The binder covered a largely hydrophobic patch of β-sheet, an exposed strand edge and the neighbouring helices and loops on the rhodanese domain of human M-phase inducer phosphatase 2. It was a 67-residue minibinder that laid its first helix over the patch and its first strand along the edge. All structures here were computed, and every change in binding reflects how a structure prediction model rated that variant's interface, with nothing measured.

Target: IVDKFVIVDCRYPYEYEGGHIKTAVNLPLERDAESFLLKSPIAPCSLDKRVILIFHCEFSSERGPRMCRFIRERDRAVNDYPSLYYPEMYILKGGYKEFFPQHPNFCE

Starting binder: MESLEEFFKRYFNKLYPLIKEFIEELEKKGPYYLDYVDFDSDKNTLYAYVVDEDFKEIEEYSVNFDD

The predicted pose of the binder on its target:
């Protein structure tokens, strides 16, 4: 059962400010993303619930996947196998470019 | 009207029972990743790719949400 979604917009700030998915956080730098997600991990409201991370950039071909990989590597590094803070990480295929025309009401 | 939260919850709650075993294997076997999920709205299909530590695809998983 999903408790929370965190949408990580990996685009440069000017891209985020020009329009973004509602509730998305803009984390274009790896150190900021690590601090936001891993120094104080986002916990579900109960132990049997799930937190899902969704990463994207403009096209989700480079920056989004790279950030997702970085956070997974850091998550494994700060936890003892097999534990992870975020076992479910997803990339929004097509990025903001594809998402906005299909769901303009989910963007601001 | 459906909110963004309702949209994602409906989608991923339907998905979870179908990929739960894979997620549990990910936690046990490492160092595998769920690399990315591709939602094809034209086909109403989710594709998930299991990759190894070198990002080489090991397994492709697909779930269709049509009736």
């Amino acid at each position: 059962i999903v408790d929370k979604f965190v949408i990580v917009d990996c685009r440069y700030p000017y891209e985020y400010e020009g329009g973004h998915i509602k509730t998305a956080v803009n984390l274009p730098l790896e150190r900021d993303a690590e601090s936001f997600l891993l120094k104080s991990p986002i916990a579900p409201c109960s132990l049997d619930k799930r937190v899902i991370l969704i990463f994207h950039c403009e096209f989700s071909s480079e920056r989004g996947p790279r950030m997702c990989r970085f956070i997974r590597e850091r998550d494994r590094a700060v936890n003892d196998y097999p534990s992870l803070y975020y076992p479910e990480m997803y990339i929004l295929k097509g990025g903001y470019k594809e998402f906005f025309p299909q769901h303009p009401n989910f963007c601001e | 009207m459906e909110s963004l939260e309702e949209f994602f919850k409906r989608y991923f709650n339907k998905l979870y029972p179908l990929i739960k075993e894979f997620i549990e294997e990910l936690e046990k076997k490492g160092p595998y990743y769920l690399d990315y999920v591709d939602f094809d709205s034209d086909k109403n299909t989710l594709y998930a790719y299991v990759v190894d530590e070198d990002f080489k695809e090991i397994e492709e998983y697909s779930v269709n949400f049509d009736d």

Trial 1 made p.Phe8Ile in the binder's helix, where the ring had rested on target Phe5, Ile7 and Ile54. The variant scored above the starting design and became the parent, the best design so far, on which further mutations were made. Ile8 kept target Phe5 and Ile54, while binder Lys9 gained a hydrogen bond to the backbone of target Asp3. A smaller hydrophobe may have let the helix settle better.

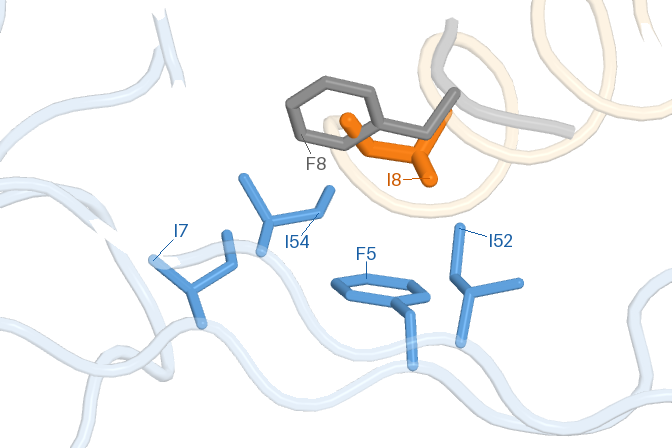
Binder p.Phe8Ile, with the old side chain gray, the new one orange, and target Phe5, Ile7, Ile52 and Ile54 blue. Each close-up shows one of several predicted models, with close polar atoms joined by dashes; a bond that most other predictions lack is treated as absent in the text.

Trial 2 introduced p.Asp35Val in the first strand, where aspartate touched target Tyr90 and paired its backbone with target Ile91. The modelled interface improved, and the mutation was carried forward. Valine kept both contacts, while binder Pro31 reached target Arg72 and Glu73, and binder Ser41 hydrogen-bonded to target His103. An uncharged, β-branched residue probably suited both the strand and its aromatic neighbour.

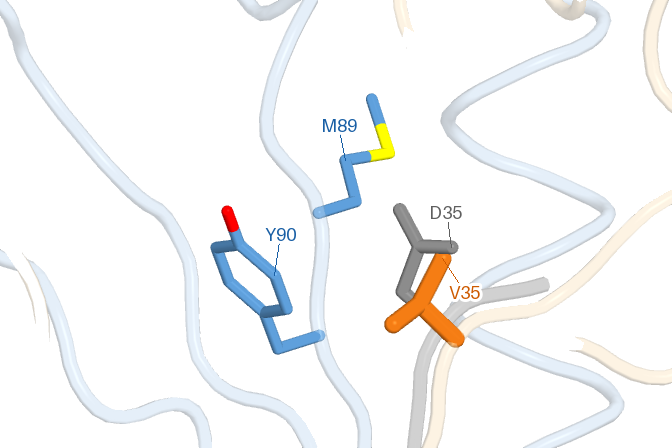
Binder p.Asp35Val beside target Met89 and Tyr90.

In trial 3, p.Leu34Gln replaced a strand leucine lying against target Pro65, Cys68, Arg69 and Ile91. Predicted affinity hardly moved, so the parent stayed. Glutamine kept target Pro65 and Ile91 and hydrogen-bonded to the former's backbone, perhaps offsetting the lost packing.

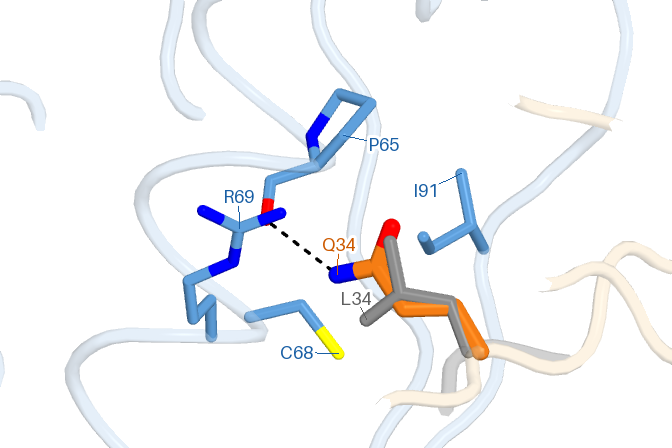
Binder p.Leu34Gln among target Pro65, Cys68, Arg69 and Ile91.

Trial 4 tested p.Leu4Tyr near the start of the helix, where leucine met target Phe5, Lys22 and Phe106. This variant was predicted to bind more weakly. Tyrosine added hydrogen bonds to target Thr23 and the Lys22 backbone, but binder Ile8 lost target Ile54. The larger ring may have bought its contacts at the expense of nearby hydrophobic packing.

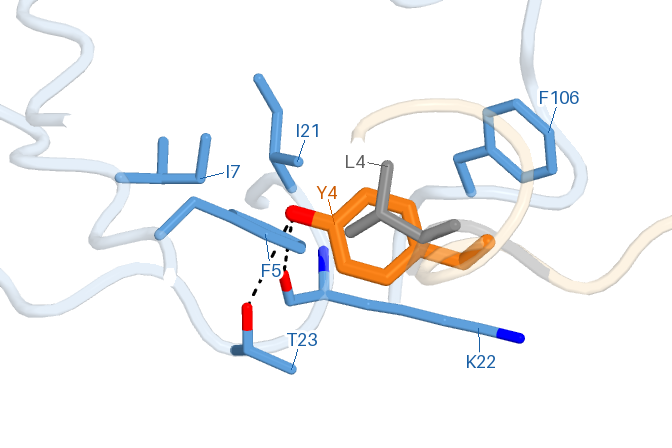
Binder p.Leu4Tyr with target Phe5, Ile21, Lys22, Thr23 and Phe106.

Trial 5, p.Val37Ala, trimmed a strand residue that leaned on target Tyr90 and formed backbone hydrogen bonds with target Ile91 and Lys93. It scored level with the parent. Alanine lost the side-chain contact but kept the pairing, suggesting that this bit of packing was dispensable.

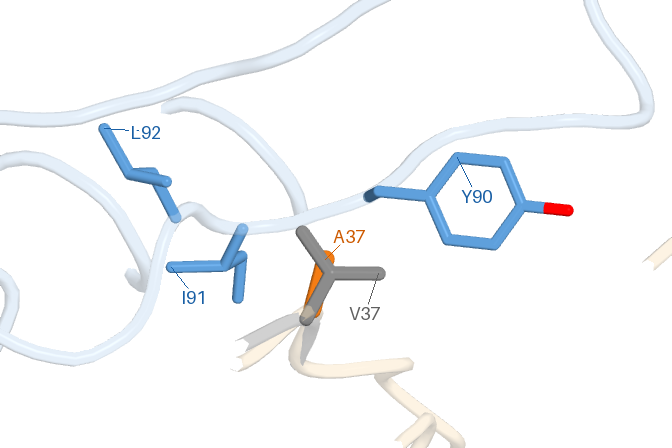
Binder p.Val37Ala opposite target Tyr90, Ile91 and Leu92.

Trial 6 combined p.Leu4Trp/p.Asn13Met/p.Val37Asp. The leucine had touched target Phe5, Lys22 and Phe106, the helix asparagine had hydrogen-bonded to the backbone of target Val2, and the valine had sat against target Tyr90. The modelled interface deteriorated sharply. The binder could no longer be placed reliably, leaving no contacts from which to assign blame.

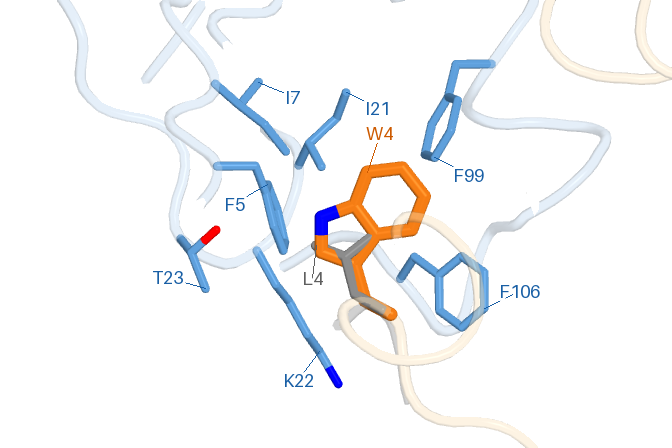
Binder p.Leu4Trp with target Phe5, Ile21, Lys22 and Phe106.

In trial 7, p.Leu26Val shortened a helix residue that only grazed target Arg72. Expected affinity was essentially unchanged. Valine made no lasting target contact, consistent with a peripheral position.

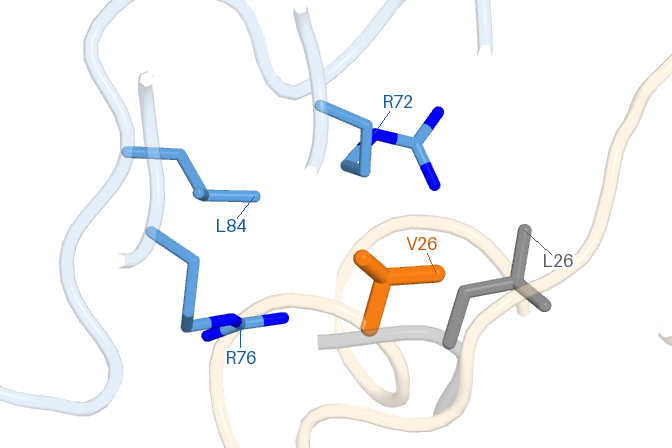
Binder p.Leu26Val near target Arg72, Arg76 and Leu84.

Trial 8 replaced three helix aromatics through p.Phe7Leu/p.Phe12Leu/p.Tyr16Arg. On the target, the first had touched His103 and Phe106, the second Ile52, Ile54 and Tyr90, and the third Arg50 and Glu88. The variant scored below the parent. Leu7 lost target His103 and Leu12 lost target Ile54, while Arg16 formed a salt bridge with target Glu88. That ion pair apparently could not make up for thinner packing.

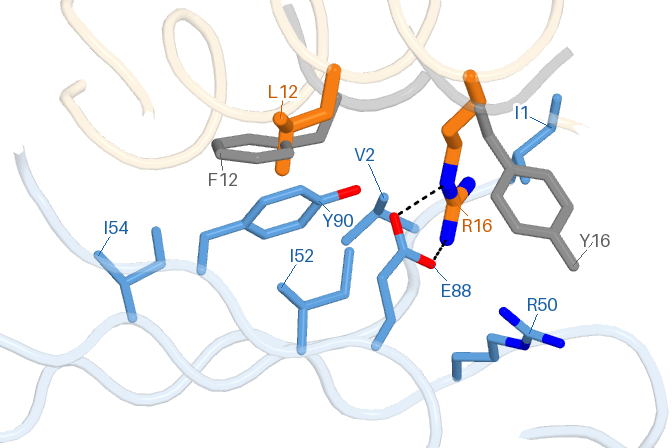
Binder p.Phe12Leu/p.Tyr16Arg with target Arg50, Ile52, Ile54, Glu88 and Tyr90.

Trial 9 made p.Ile8Arg, where isoleucine lay on target Phe5 and Ile54. The change was expected to reduce affinity. Arginine touched target Phe5 and Ile7 but not Ile54, and binder Leu4 and Glu5 both lost target Phe5. A charged group was probably costly on so nonpolar a surface.

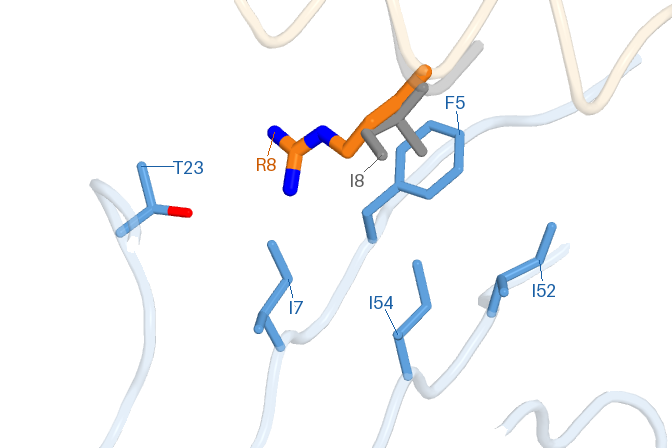
Binder p.Ile8Arg over target Phe5, Ile7, Ile52 and Ile54.

Trial 10 placed p.Glu27Phe late in the helix, where glutamate contacted target Leu84. The modelled interface was neither better nor worse. The ring kept that contact and added target Pro87, apparently with little net benefit.

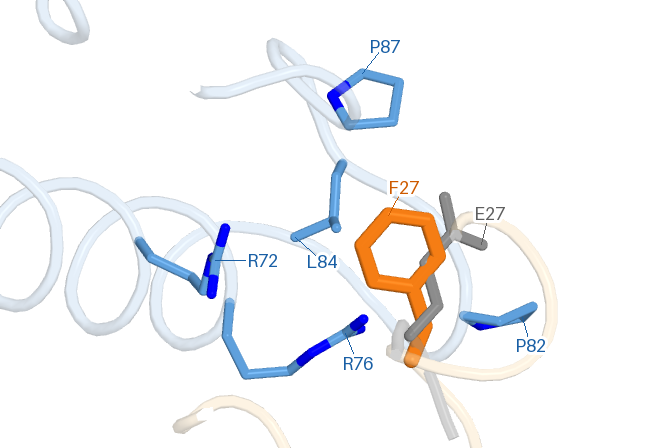
Binder p.Glu27Phe near target Arg76, Leu84 and Pro87.

Trial 11, p.Phe55Tyr, added a hydroxyl to a loop residue that brushed target Pro65 and Arg69. It scored about the same as the parent, and tyrosine made equally faint contact.

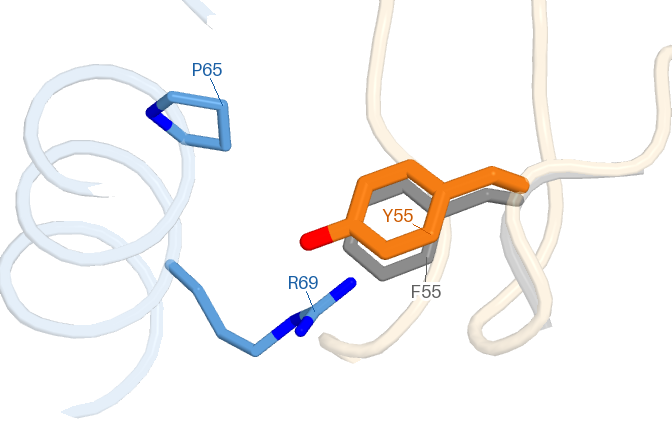
Binder p.Phe55Tyr beside target Pro65 and Arg69.

Trial 12 brought together p.Phe12Leu/p.Glu21Asp/p.Val37Ile. The phenylalanine had covered target Ile52, Ile54 and Tyr90, the helix glutamate had no stable partner, and the valine had touched target Tyr90. Predicted binding held steady. Leu12 again lost target Ile54, but Ile37 now reached it, possibly compensating. Leucine at binder position 12 was therefore tolerable in at least one setting.

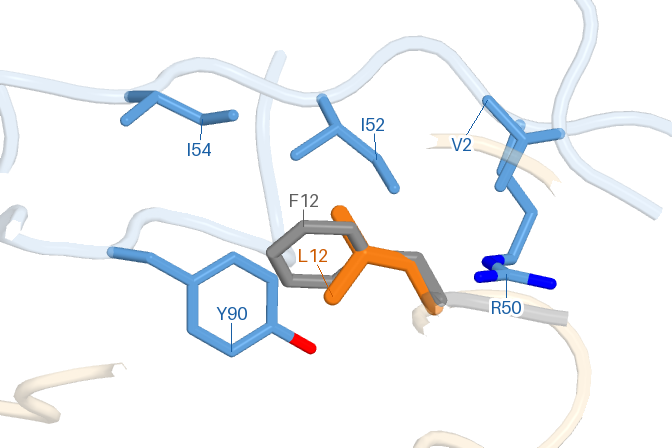
Binder p.Phe12Leu over target Ile52, Ile54 and Tyr90.

In trial 13, p.Ile8Gln/p.Leu26Phe/p.Tyr49Phe changed the isoleucine on target Phe5 and Ile54, the leucine skimming target Arg72, and a second-strand tyrosine on target Lys93. The modelled interface deteriorated. Gln8 kept only target Phe5, Phe26 found no steady partner, and Phe49 retained target Lys93. Polarity at binder position 8 seemed the likeliest cause, given the arginine result, though it was not isolated here.

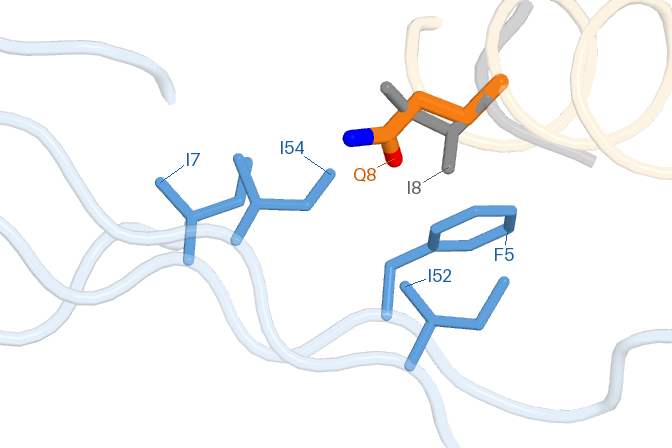
Binder p.Ile8Gln with target Phe5, Ile7, Ile52 and Ile54.

Trial 14 tested p.Leu4Tyr/p.Leu34Phe/p.Tyr36His. The first leucine had met target Phe5, Lys22 and Phe106, the second target Pro65, Cys68, Arg69 and Ile91, and the strand tyrosine target Pro65, Ile91 and Lys93. Weaker binding was predicted. Phe34 and His36 both lost target Pro65, and His36 also lost target Lys93. Binder Ile8 again left target Ile54, so Tyr4, already unfavorable alone, plausibly contributed.

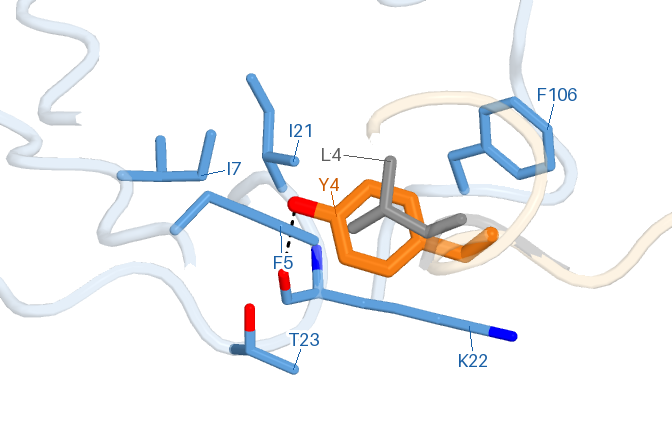
Binder p.Leu4Tyr among target Phe5, Ile21, Lys22, Thr23 and Phe106.

Trial 15 made p.Tyr16Lys/p.Val37Asp/p.Glu53Gln, replacing the tyrosine on target Arg50 and Glu88, the valine on target Tyr90, and a loop glutamate just within reach of target Arg69. It scored far below the parent. Lys16 and Gln53 had no persistent contacts, while Asp37 kept its backbone pairing but lost target Tyr90. Alanine had lost that contact harmlessly, so the likelier costs were charge beside the hydrophobic patch and the lost packing at binder position 16.

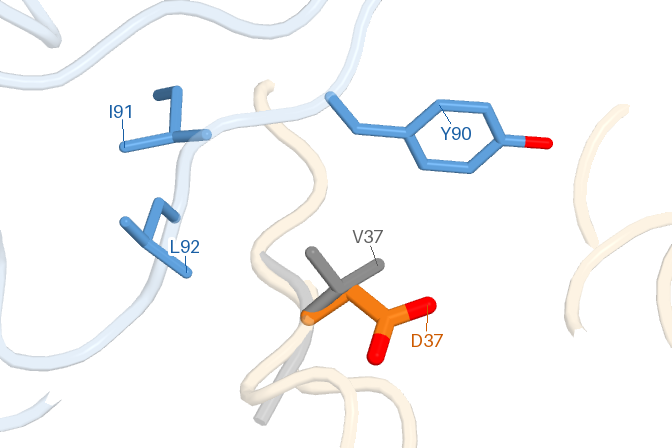
Binder p.Val37Asp opposite target Tyr90, Ile91 and Leu92.

Trial 16 applied p.Asn13Ile/p.Val35Met/p.Val37Pro to the asparagine contacting target Ile1 and Val2 and to both strand valines resting on target Tyr90. The combination was expected to reduce affinity greatly. Ile13 disengaged, and neither Met35 nor Pro37 kept its backbone hydrogen bonds to the target. Proline has no amide hydrogen to donate and probably disrupted the strand pairing, although the other mutations may have shared the blame.

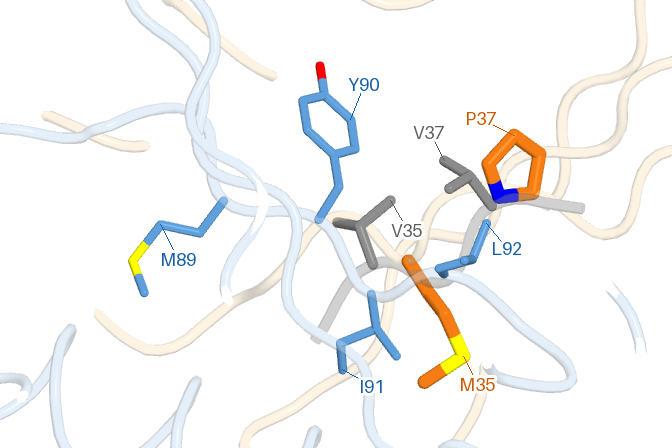
Binder p.Val35Met/p.Val37Pro along target Met89, Tyr90, Ile91 and Leu92.

Trial 17 combined p.Tyr16Leu/p.Gly30Arg/p.Glu57Ile. The tyrosine had touched target Arg50 and Glu88, and neither loop residue had a steady partner. The variant was predicted to bind more tightly and became the parent. Leu16 kept both contacts and added target Ile1, Val2 and Tyr90. Arg30 lay against target Tyr81 and Arg76, making backbone-mediated hydrogen bonds with the latter despite their like charges, while Ile57 stayed out of contact. Better hydrophobic fit, loop anchoring or both could explain the gain.

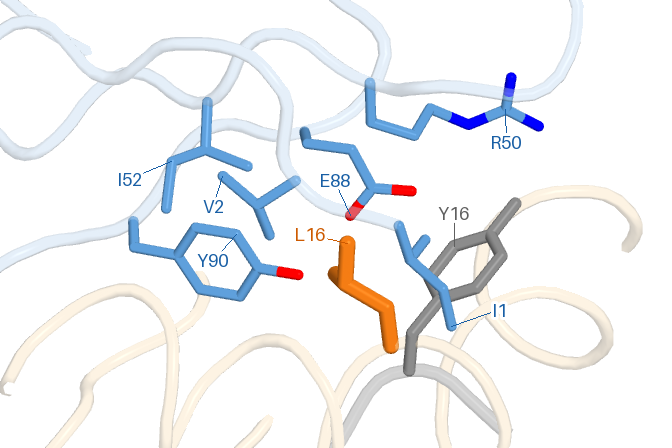
Binder p.Tyr16Leu among target Ile1, Val2, Arg50, Glu88 and Tyr90.

The best design overall carried p.Phe8Ile/p.Tyr16Leu/p.Gly30Arg/p.Asp35Val/p.Glu57Ile. It scored far above the starting binder, with a confidently predicted interface.

Final binder: MESLEEFIKRYFNKLLPLIKEFIEELEKKRPYYLVYVDFDSDKNTLYAYVVDEDFKIIEEYSVNFDD

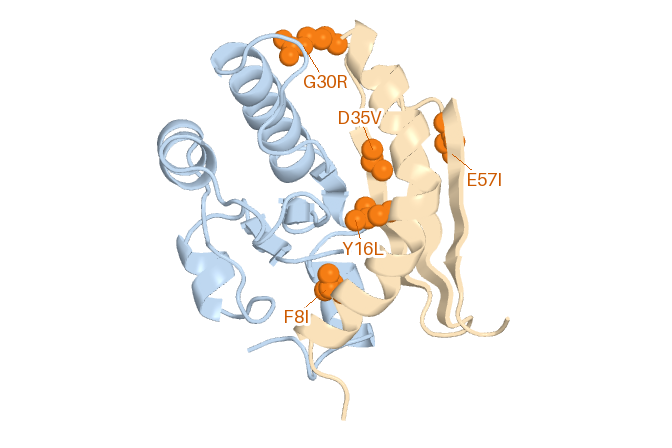
The final complex, with the target pale blue, the binder pale orange, and side chains that differ from the start as orange spheres.

For this target, the predictions favored a paired strand beside a hydrophobic helix face. Binder positions 35 and 37 supplied the backbone hydrogen bonds to target Ile91 and Lys93, with valine preferred over aspartate at 35 and valine, alanine or isoleucine accepted at 37. On the helix, they favored medium-sized aliphatic side chains: Leu4 against target Phe106, Ile8 on target Phe5 and Ile54, and Leu16 by target Val2 and Tyr90. Binder Phe7 and Phe12 completed that face. Binder Leu16 and the loop's Arg30 were supported only as part of a combination.

The predictions disfavored tyrosine at binder position 4 and arginine at 8. In combinations, they also went against tryptophan at 4, glutamine at 8, basic residues at 16, and especially aspartate or proline at 37. The single mutations at binder positions 26, 27, 34 and 55 made little difference.